A minibinder against a Chitinophagaceae 2OG-Fe(II) oxygenase

The target is a 2OG-Fe(II) oxygenase from a Chitinophagaceae bacterium, or possibly one domain of it.

Target sequence: MYETGSCYKKHLDQFRNNSSRKYSLIFYLNEDWQENDGGELCIYDGGDVQKILPVTGKSVFFRSDELPHEVLVANRPRLSITGWLKID

Starting binder, 91 residues: QKLYLDFEVQVDEGKKKGKPVYVPLKPPYDDDDLNEFLKKYPKKMDEFSKNPKEKVLVEDAKTKKEKKLIKKLRKLAEKLIKEKKLAEAAQ

The site is a largely hydrophobic sheet face, including target Tyr23, Leu25, Phe27, Phe61 and Ile81, with a strand available for pairing on either side. The binder's first strand runs along target Arg78 to Asp88, its third follows target Gly57 to Arg63, and its helices cover the face. All structures and binding effects here are computed, so they are plausible estimates and not measurements. Edited residues are always the binder's.

Round 1. Ser49 to Val and Ile70 to Phe. Ser49 in the first helix grazes target Tyr23, and Ile70 in the second rests on target Gly57. Once these edits are introduced, the binder is predicted to bind more tightly, and it becomes the current lead. Val49 lies against target Tyr23 and makes a backbone hydrogen bond to Arg63, while Phe70 spans target Phe27, Gly57 and Lys58. Better hydrophobic coverage may explain the gain, though neither edit is isolated.

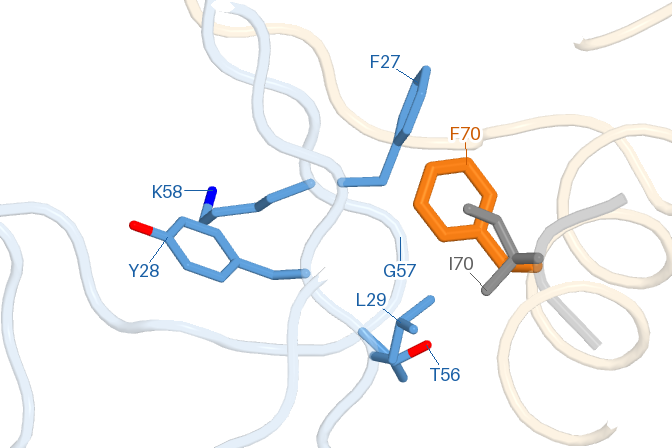
Ile70 to Phe near target Phe27, Gly57 and Lys58, with the old side chain gray, the new one orange and target residues blue. The close-ups each come from a single predicted structure, whose polar contacts are dashed; the text goes by what most predictions agree on, which may be fewer bonds.

Round 2. Pro27 to Met and Glu59 to Val. Pro27 is a loop residue without a lasting target contact, and Glu59 pairs its backbone with target Ser59. The predicted outcome, relative to the current lead, is a loss. Met27 also stays off the target and Val59 keeps the pairing, so their own contacts offer no explanation.

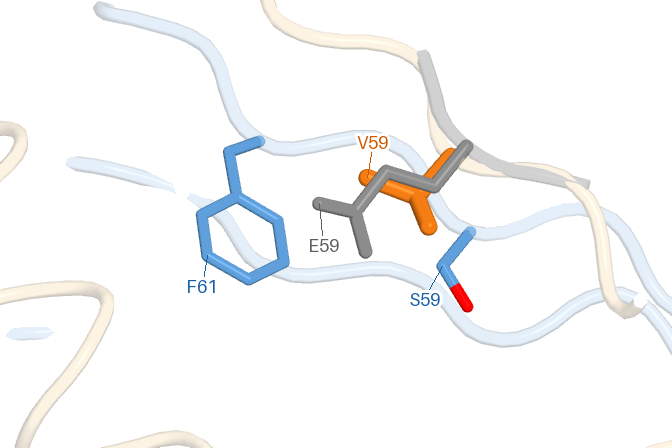
Glu59 to Val beside target Ser59 and Phe61.

Round 3. Consider Leu3 to Ile and Phe70 to Leu. Leu3 in the first strand touches target Leu85 and Ile87, and Phe70 covers target Phe27, Gly57 and Lys58. The edits leave predicted binding about the same, and the current lead stays. Ile3 retains only target Leu85, and Leu70 just brushes target Leu29, Thr56 and Gly57. The ring at position 70 therefore seems dispensable in this setting.

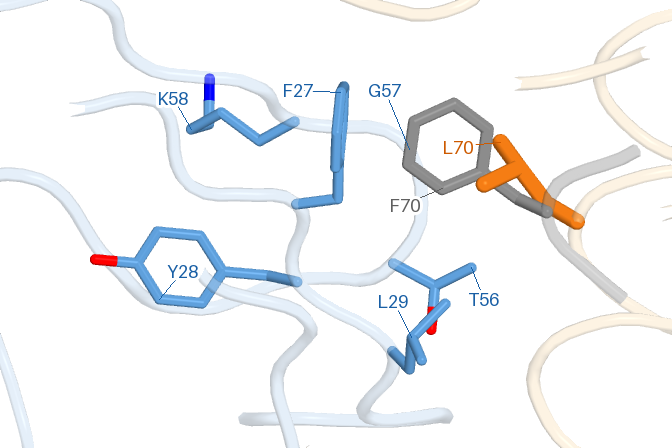
Phe70 to Leu near target Phe27, Leu29 and Gly57.

Round 4. Val11 to Gln and Glu54 to Tyr. Val11 skims target Pro77, Arg78 and Leu79, while loop residue Glu54 makes a backbone hydrogen bond to target Arg63. According to the model, the pair likely has little effect on binding, so neither is kept. Gln11 is just as loosely engaged, and Tyr54 preserves the bond, which probably needs no particular side chain.

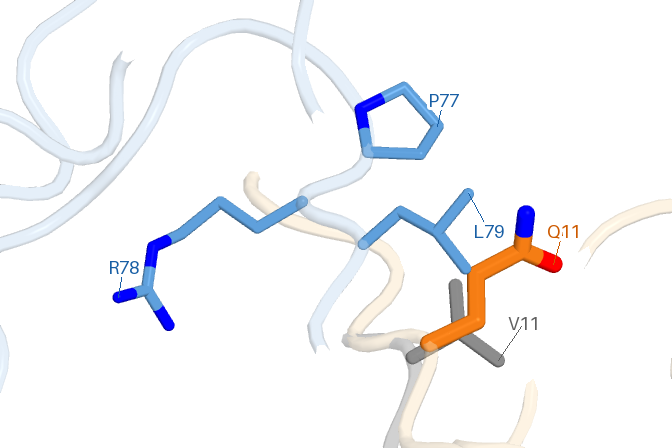
Val11 to Gln beside target Pro77, Arg78 and Leu79.

Round 5. Glu54 to Ile and Lys71 to Arg. Glu54 has its backbone bond to target Arg63, and Lys71 in the second helix forms a salt bridge with target Glu31. Carrying these edits, the modelled complex appears as stable as the current lead, which stands. Ile54 keeps the bond, while Arg71 loses the bridge, suggesting that this ion pair contributes little.

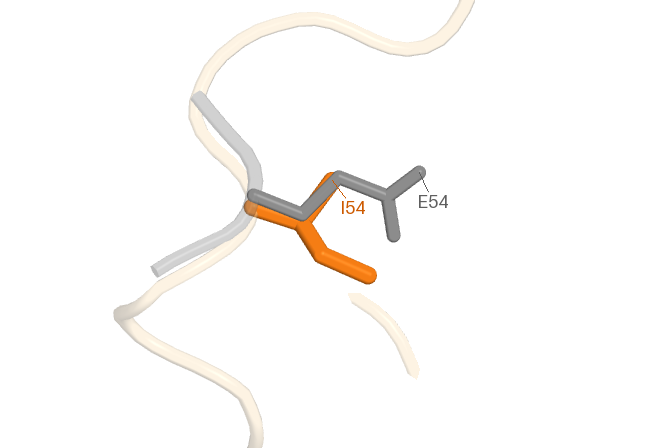
Glu54 to Ile, with no target residue near enough to be drawn.

Round 6. Leu5 to Ala and Gln10 to Ala. Both lie in the first strand, Leu5 against target Gly83, Trp84 and Leu85, and Gln10 paired with the backbone of target Ser80. With both introduced, the binder is predicted to be neither tighter nor weaker, and they are set aside. Ala5 hardly reaches target Trp84 and Leu85, but Ala10 stays paired. Strand pairing may matter more here than side-chain bulk.

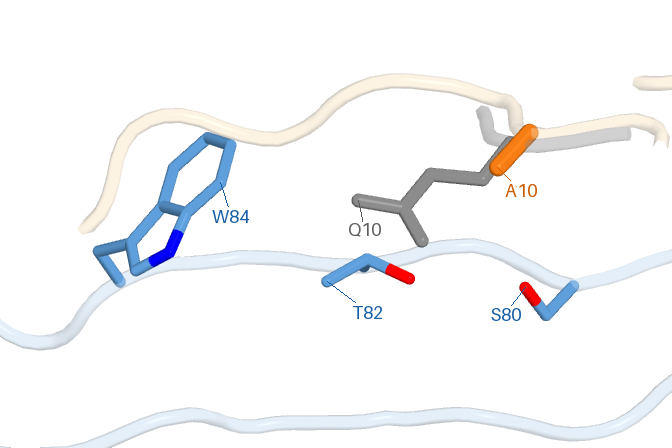
Gln10 to Ala near target Ser80, Thr82 and Trp84.

Round 7. Lys55 to Glu and Glu59 to Arg. Lys55, just before the third strand, forms a salt bridge with target Asp45 and touches Arg63 and Leu67; Glu59 pairs with target Ser59. Against the current lead, the computed result is a loss. Both backbones stay bonded, but Glu55 puts a negative charge near target Asp45 and Glu66. Replacing attraction with repulsion is a likely cause, although Arg59 may contribute.

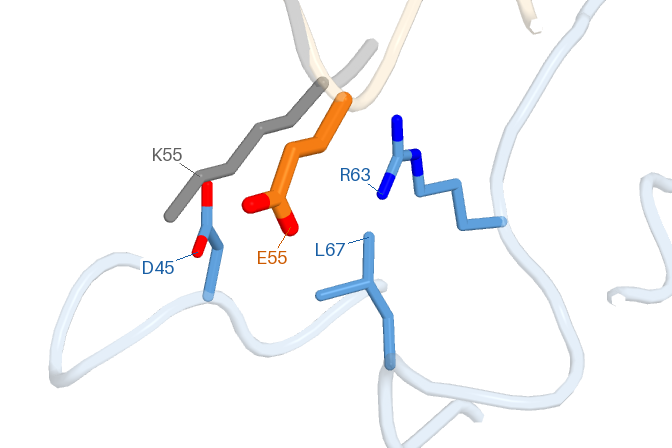
Lys55 to Glu among target Asp45, Arg63 and Leu67.

Round 8. Consider Phe37 to Leu and Ala77 to Arg. Phe37 in the first helix meets target Phe27, and Ala77 in the second meets target Leu79. The edits hurt predicted binding. Leu37 still reaches target Phe27, while Arg77 extends over target Leu29, Leu79 and Ile81. A charged group probably suits this greasy patch poorly, and the missing ring at position 37 may also cost something.

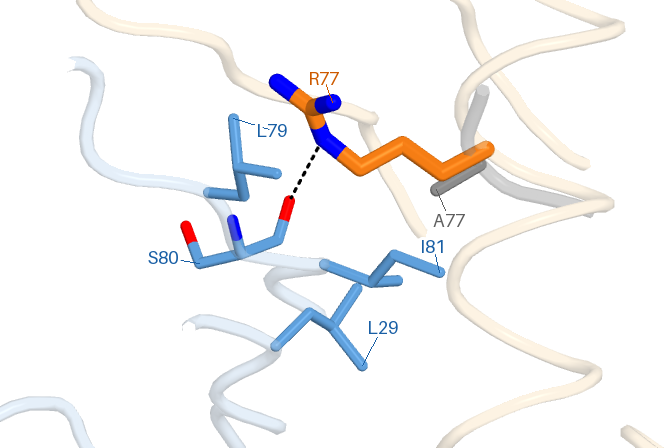
Ala77 to Arg near target Leu29, Leu79 and Ile81, with the old binder overlaid on the new pose.

Round 9. Glu54 to Tyr and Glu59 to Tyr. The original residues make backbone hydrogen bonds to target Arg63 and Ser59, respectively. The model indicates that the edits likely diminish binding. Both bonds survive. Tyr54 is tolerated in round 4, whereas valine, arginine and tyrosine at position 59 all accompany losses. This points to Glu59, though its contacts do not show why.

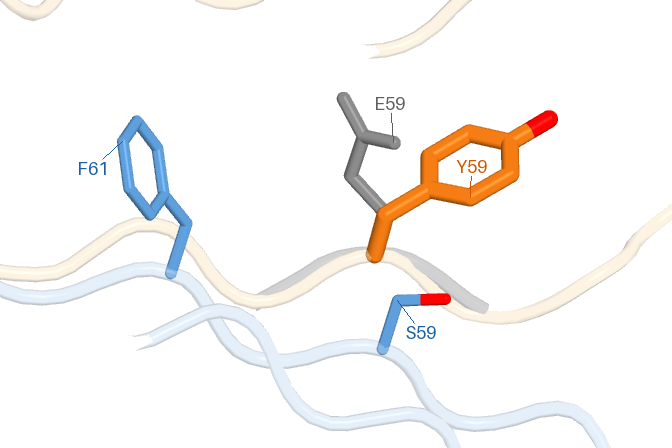
Glu59 to Tyr beside target Ser59 and Phe61.

Round 10. Leu5 to Tyr and Tyr22 to Leu. Leu5 contacts target Gly83, Trp84 and Leu85, and Tyr22 in the second strand leans on target Arg16. With these edits, the predicted complex looks about as stable as the current lead, which is retained. Tyr5 keeps only target Leu85, and Leu22 loses its contact. Position 5 thus appears to accept both small and large residues.

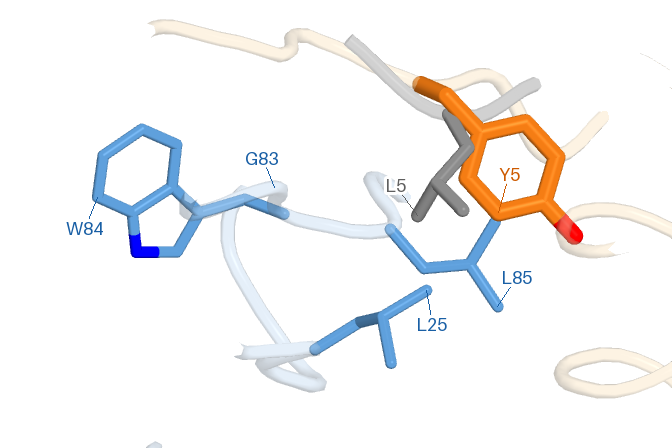
Leu5 to Tyr near target Leu25, Gly83, Trp84 and Leu85.

Round 11. Lys2 to Ser and Val11 to Phe. Lys2 pairs its backbone with target Asp88, and Val11 lies loosely by target Pro77, Arg78 and Leu79. Once the edits are made, the binder is expected to bind more tightly, and it becomes the current lead. Ser2 keeps the pairing, Phe11 settles against target Pro77 and Leu79, and binder Lys16 gains contact with target Val73. The ring plausibly covers nonpolar surface that valine and glutamine hardly engage, but it is not tested alone.

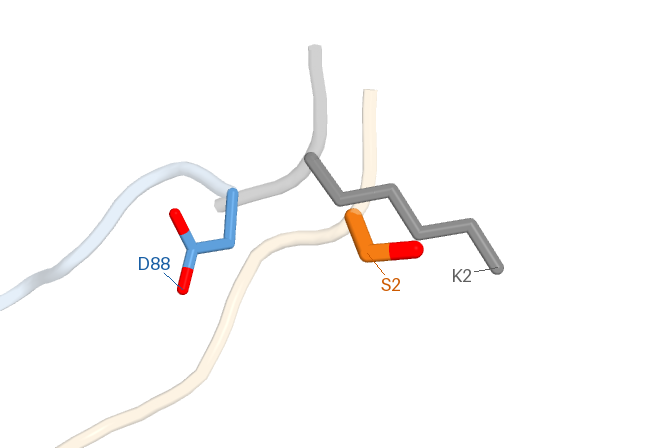
Lys2 to Ser beside target Asp88.

Round 12. Ser2 to Lys and Tyr41 to Lys. Ser2 pairs with target Asp88, while Tyr41 in the first helix covers target Leu25, Phe27 and Phe61. The predicted outcome against the current lead is a wash, and neither edit is kept. Lys2 remains paired, and Lys41 gives up the hydrophobic contacts at surprisingly little cost. Tolerance of the restored Lys2 hints that Phe11 matters more in round 11.

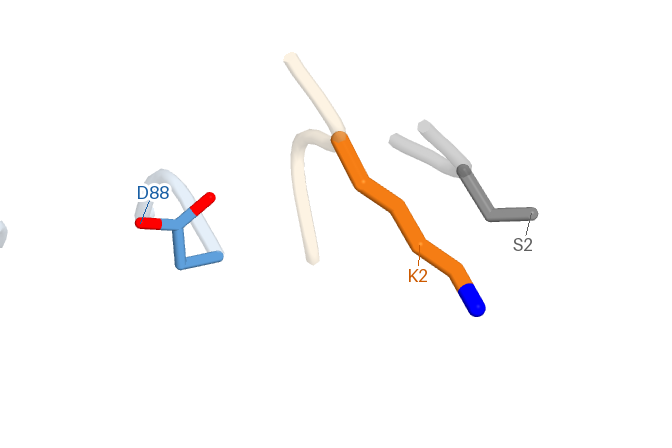
Ser2 to Lys beside target Asp88.

Round 13. Consider Gln10 to Gly and Val49 to Ile. Gln10 pairs with target Ser80; Val49 touches target Tyr23 and makes a backbone bond to Arg63. The edits do not appreciably change predicted binding and are dropped. All these contacts persist, consistent with a backbone role for position 10 and room for a larger side chain at 49.

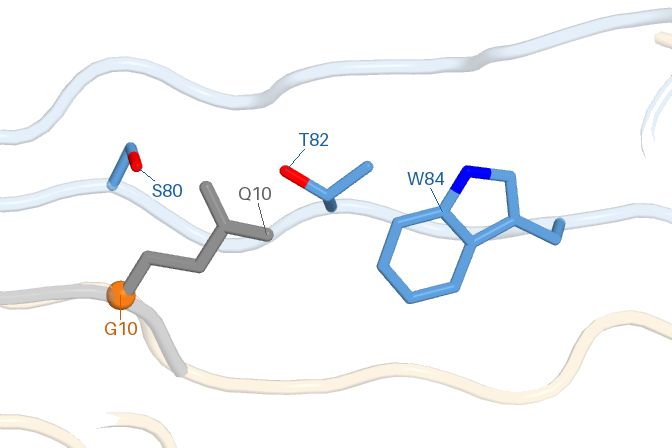
Gln10 to Gly near target Ser80, Thr82 and Trp84.

Round 14. Val49 to Arg and Phe70 to Glu. Val49 rests on target Tyr23, and Phe70 on target Phe27, Gly57 and Lys58. By the model's account, binding is likely unaffected, and the current lead remains. Arg49 keeps its predecessor's contacts and adds target Ile87, while Glu70 retains only target Gly57. Either both positions are permissive, or a gain at one offsets a loss at the other.

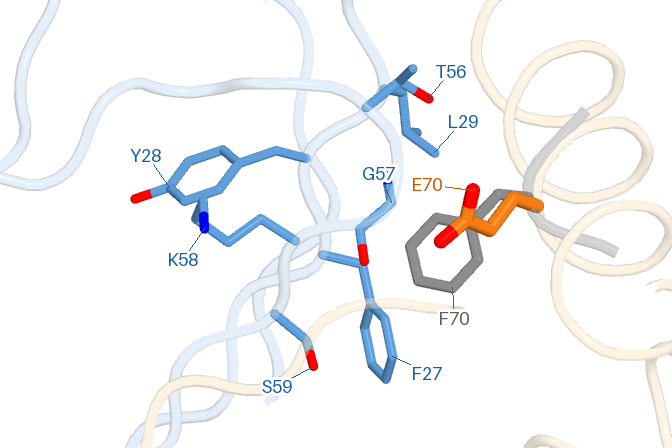
Phe70 to Glu near target Phe27, Gly57 and Lys58.

Round 15. Asp6 to Arg and Ala61 to Glu. Asp6 pairs with target Trp84 and forms a salt bridge with target Lys86, while loop residue Ala61 bonds to and rests on target Gly57. Carrying the edits, the computed complex appears less stable than the current lead. Glu61 keeps its contacts, but Arg6 retains only the backbone pairing. The lost bridge is the likelier cause, though Glu61 cannot be excluded.

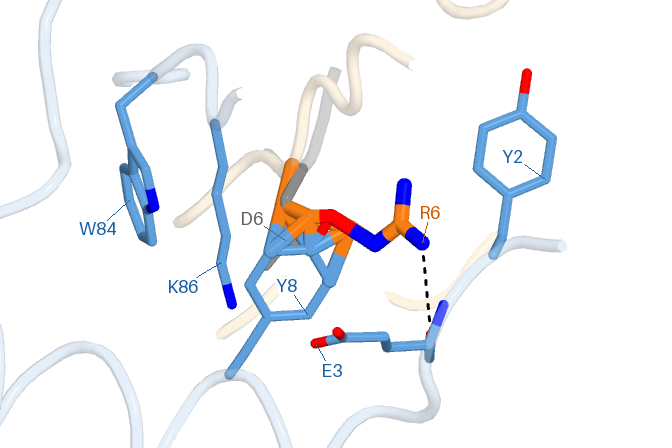
Asp6 to Arg near target Tyr2, Glu3, Tyr8, Trp84 and Lys86.

Round 16. Glu13 to Ala and Ala77 to Pro. Loop residue Glu13 brushes target Arg76 and Pro77, and binder Ala77 touches target Leu79. With these introduced, the design is predicted to be a weaker binder. Ala13 remains marginal, and the new proline meets target Leu79 and Ile81. Proline may distort the helix; alternatively, since arginine here also accompanies a loss, the position may simply favor a small residue.

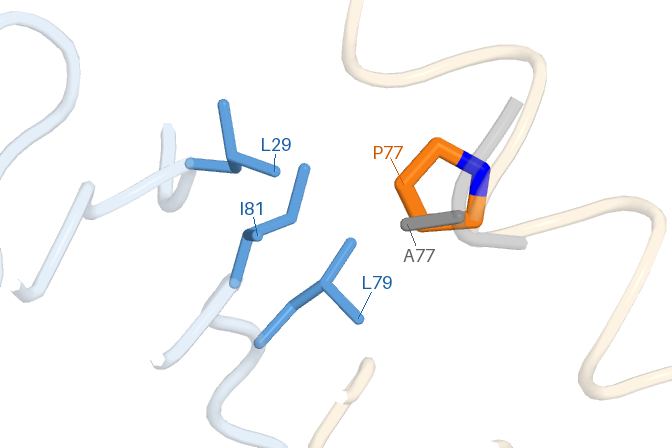
Ala77 to Pro near target Leu29, Leu79 and Ile81.

Round 17. Tyr41 to Phe and Phe70 to Leu. Tyr41 covers target Leu25, Phe27 and Phe61, and Phe70 covers target Phe27, Gly57 and Lys58. Compared with the current lead, the predicted outcome is a loss. Phe41 lets go of target Leu25, and Leu70 retains only target Gly57. Each position tolerates substitution in other rounds, so thinning both contacts together may be responsible.

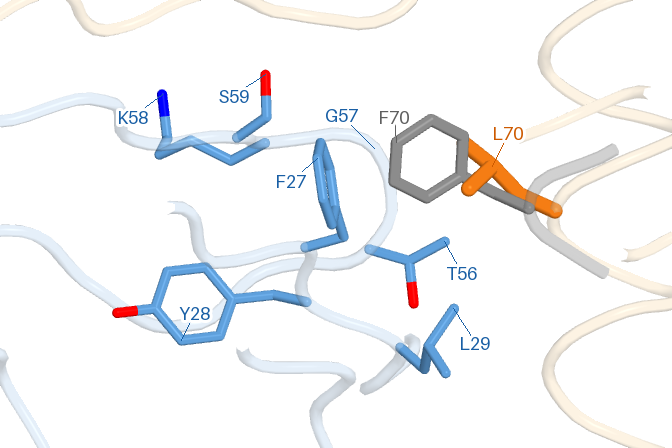
Phe70 to Leu near target Phe27, Gly57 and Lys58.

The best design overall comes from round 11 and carries Lys2 to Ser, Val11 to Phe, Ser49 to Val and Ile70 to Phe. It has a confidently modelled interface and is predicted to bind better than the starting binder.

Final sequence: QSLYLDFEVQFDEGKKKGKPVYVPLKPPYDDDDLNEFLKKYPKKMDEFVKNPKEKVLVEDAKTKKEKKLFKKLRKLAEKLIKEKKLAEAAQ

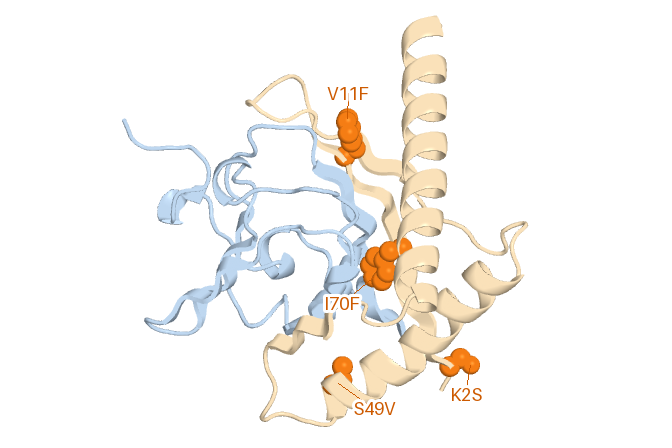
The whole final complex, with the target pale blue, the binder pale orange and side chains that differ from the start as orange spheres.

For this target, the predictions favor backbone pairing along both sides of the site, with hydrophobic cover between. Binder Phe7, Phe37, Met45 and Phe48 supply much of that cover. The gains accompany phenylalanine at binder position 11, against target Pro77 and Leu79, valine at 49, against target Tyr23, and phenylalanine at 70, against target Phe27. Positions 49 and 70 accept alternatives, as do 2, 5, 10 and 54.

The predictions also favor an acid at binder position 6 facing target Lys86, a base at 55 facing target Asp45, glutamate at 59 and alanine at 77. They weigh against reversing those charges, placing arginine or proline at 77, and trimming positions 41 and 70 together. Since every round combines edits, these preferences remain inferences.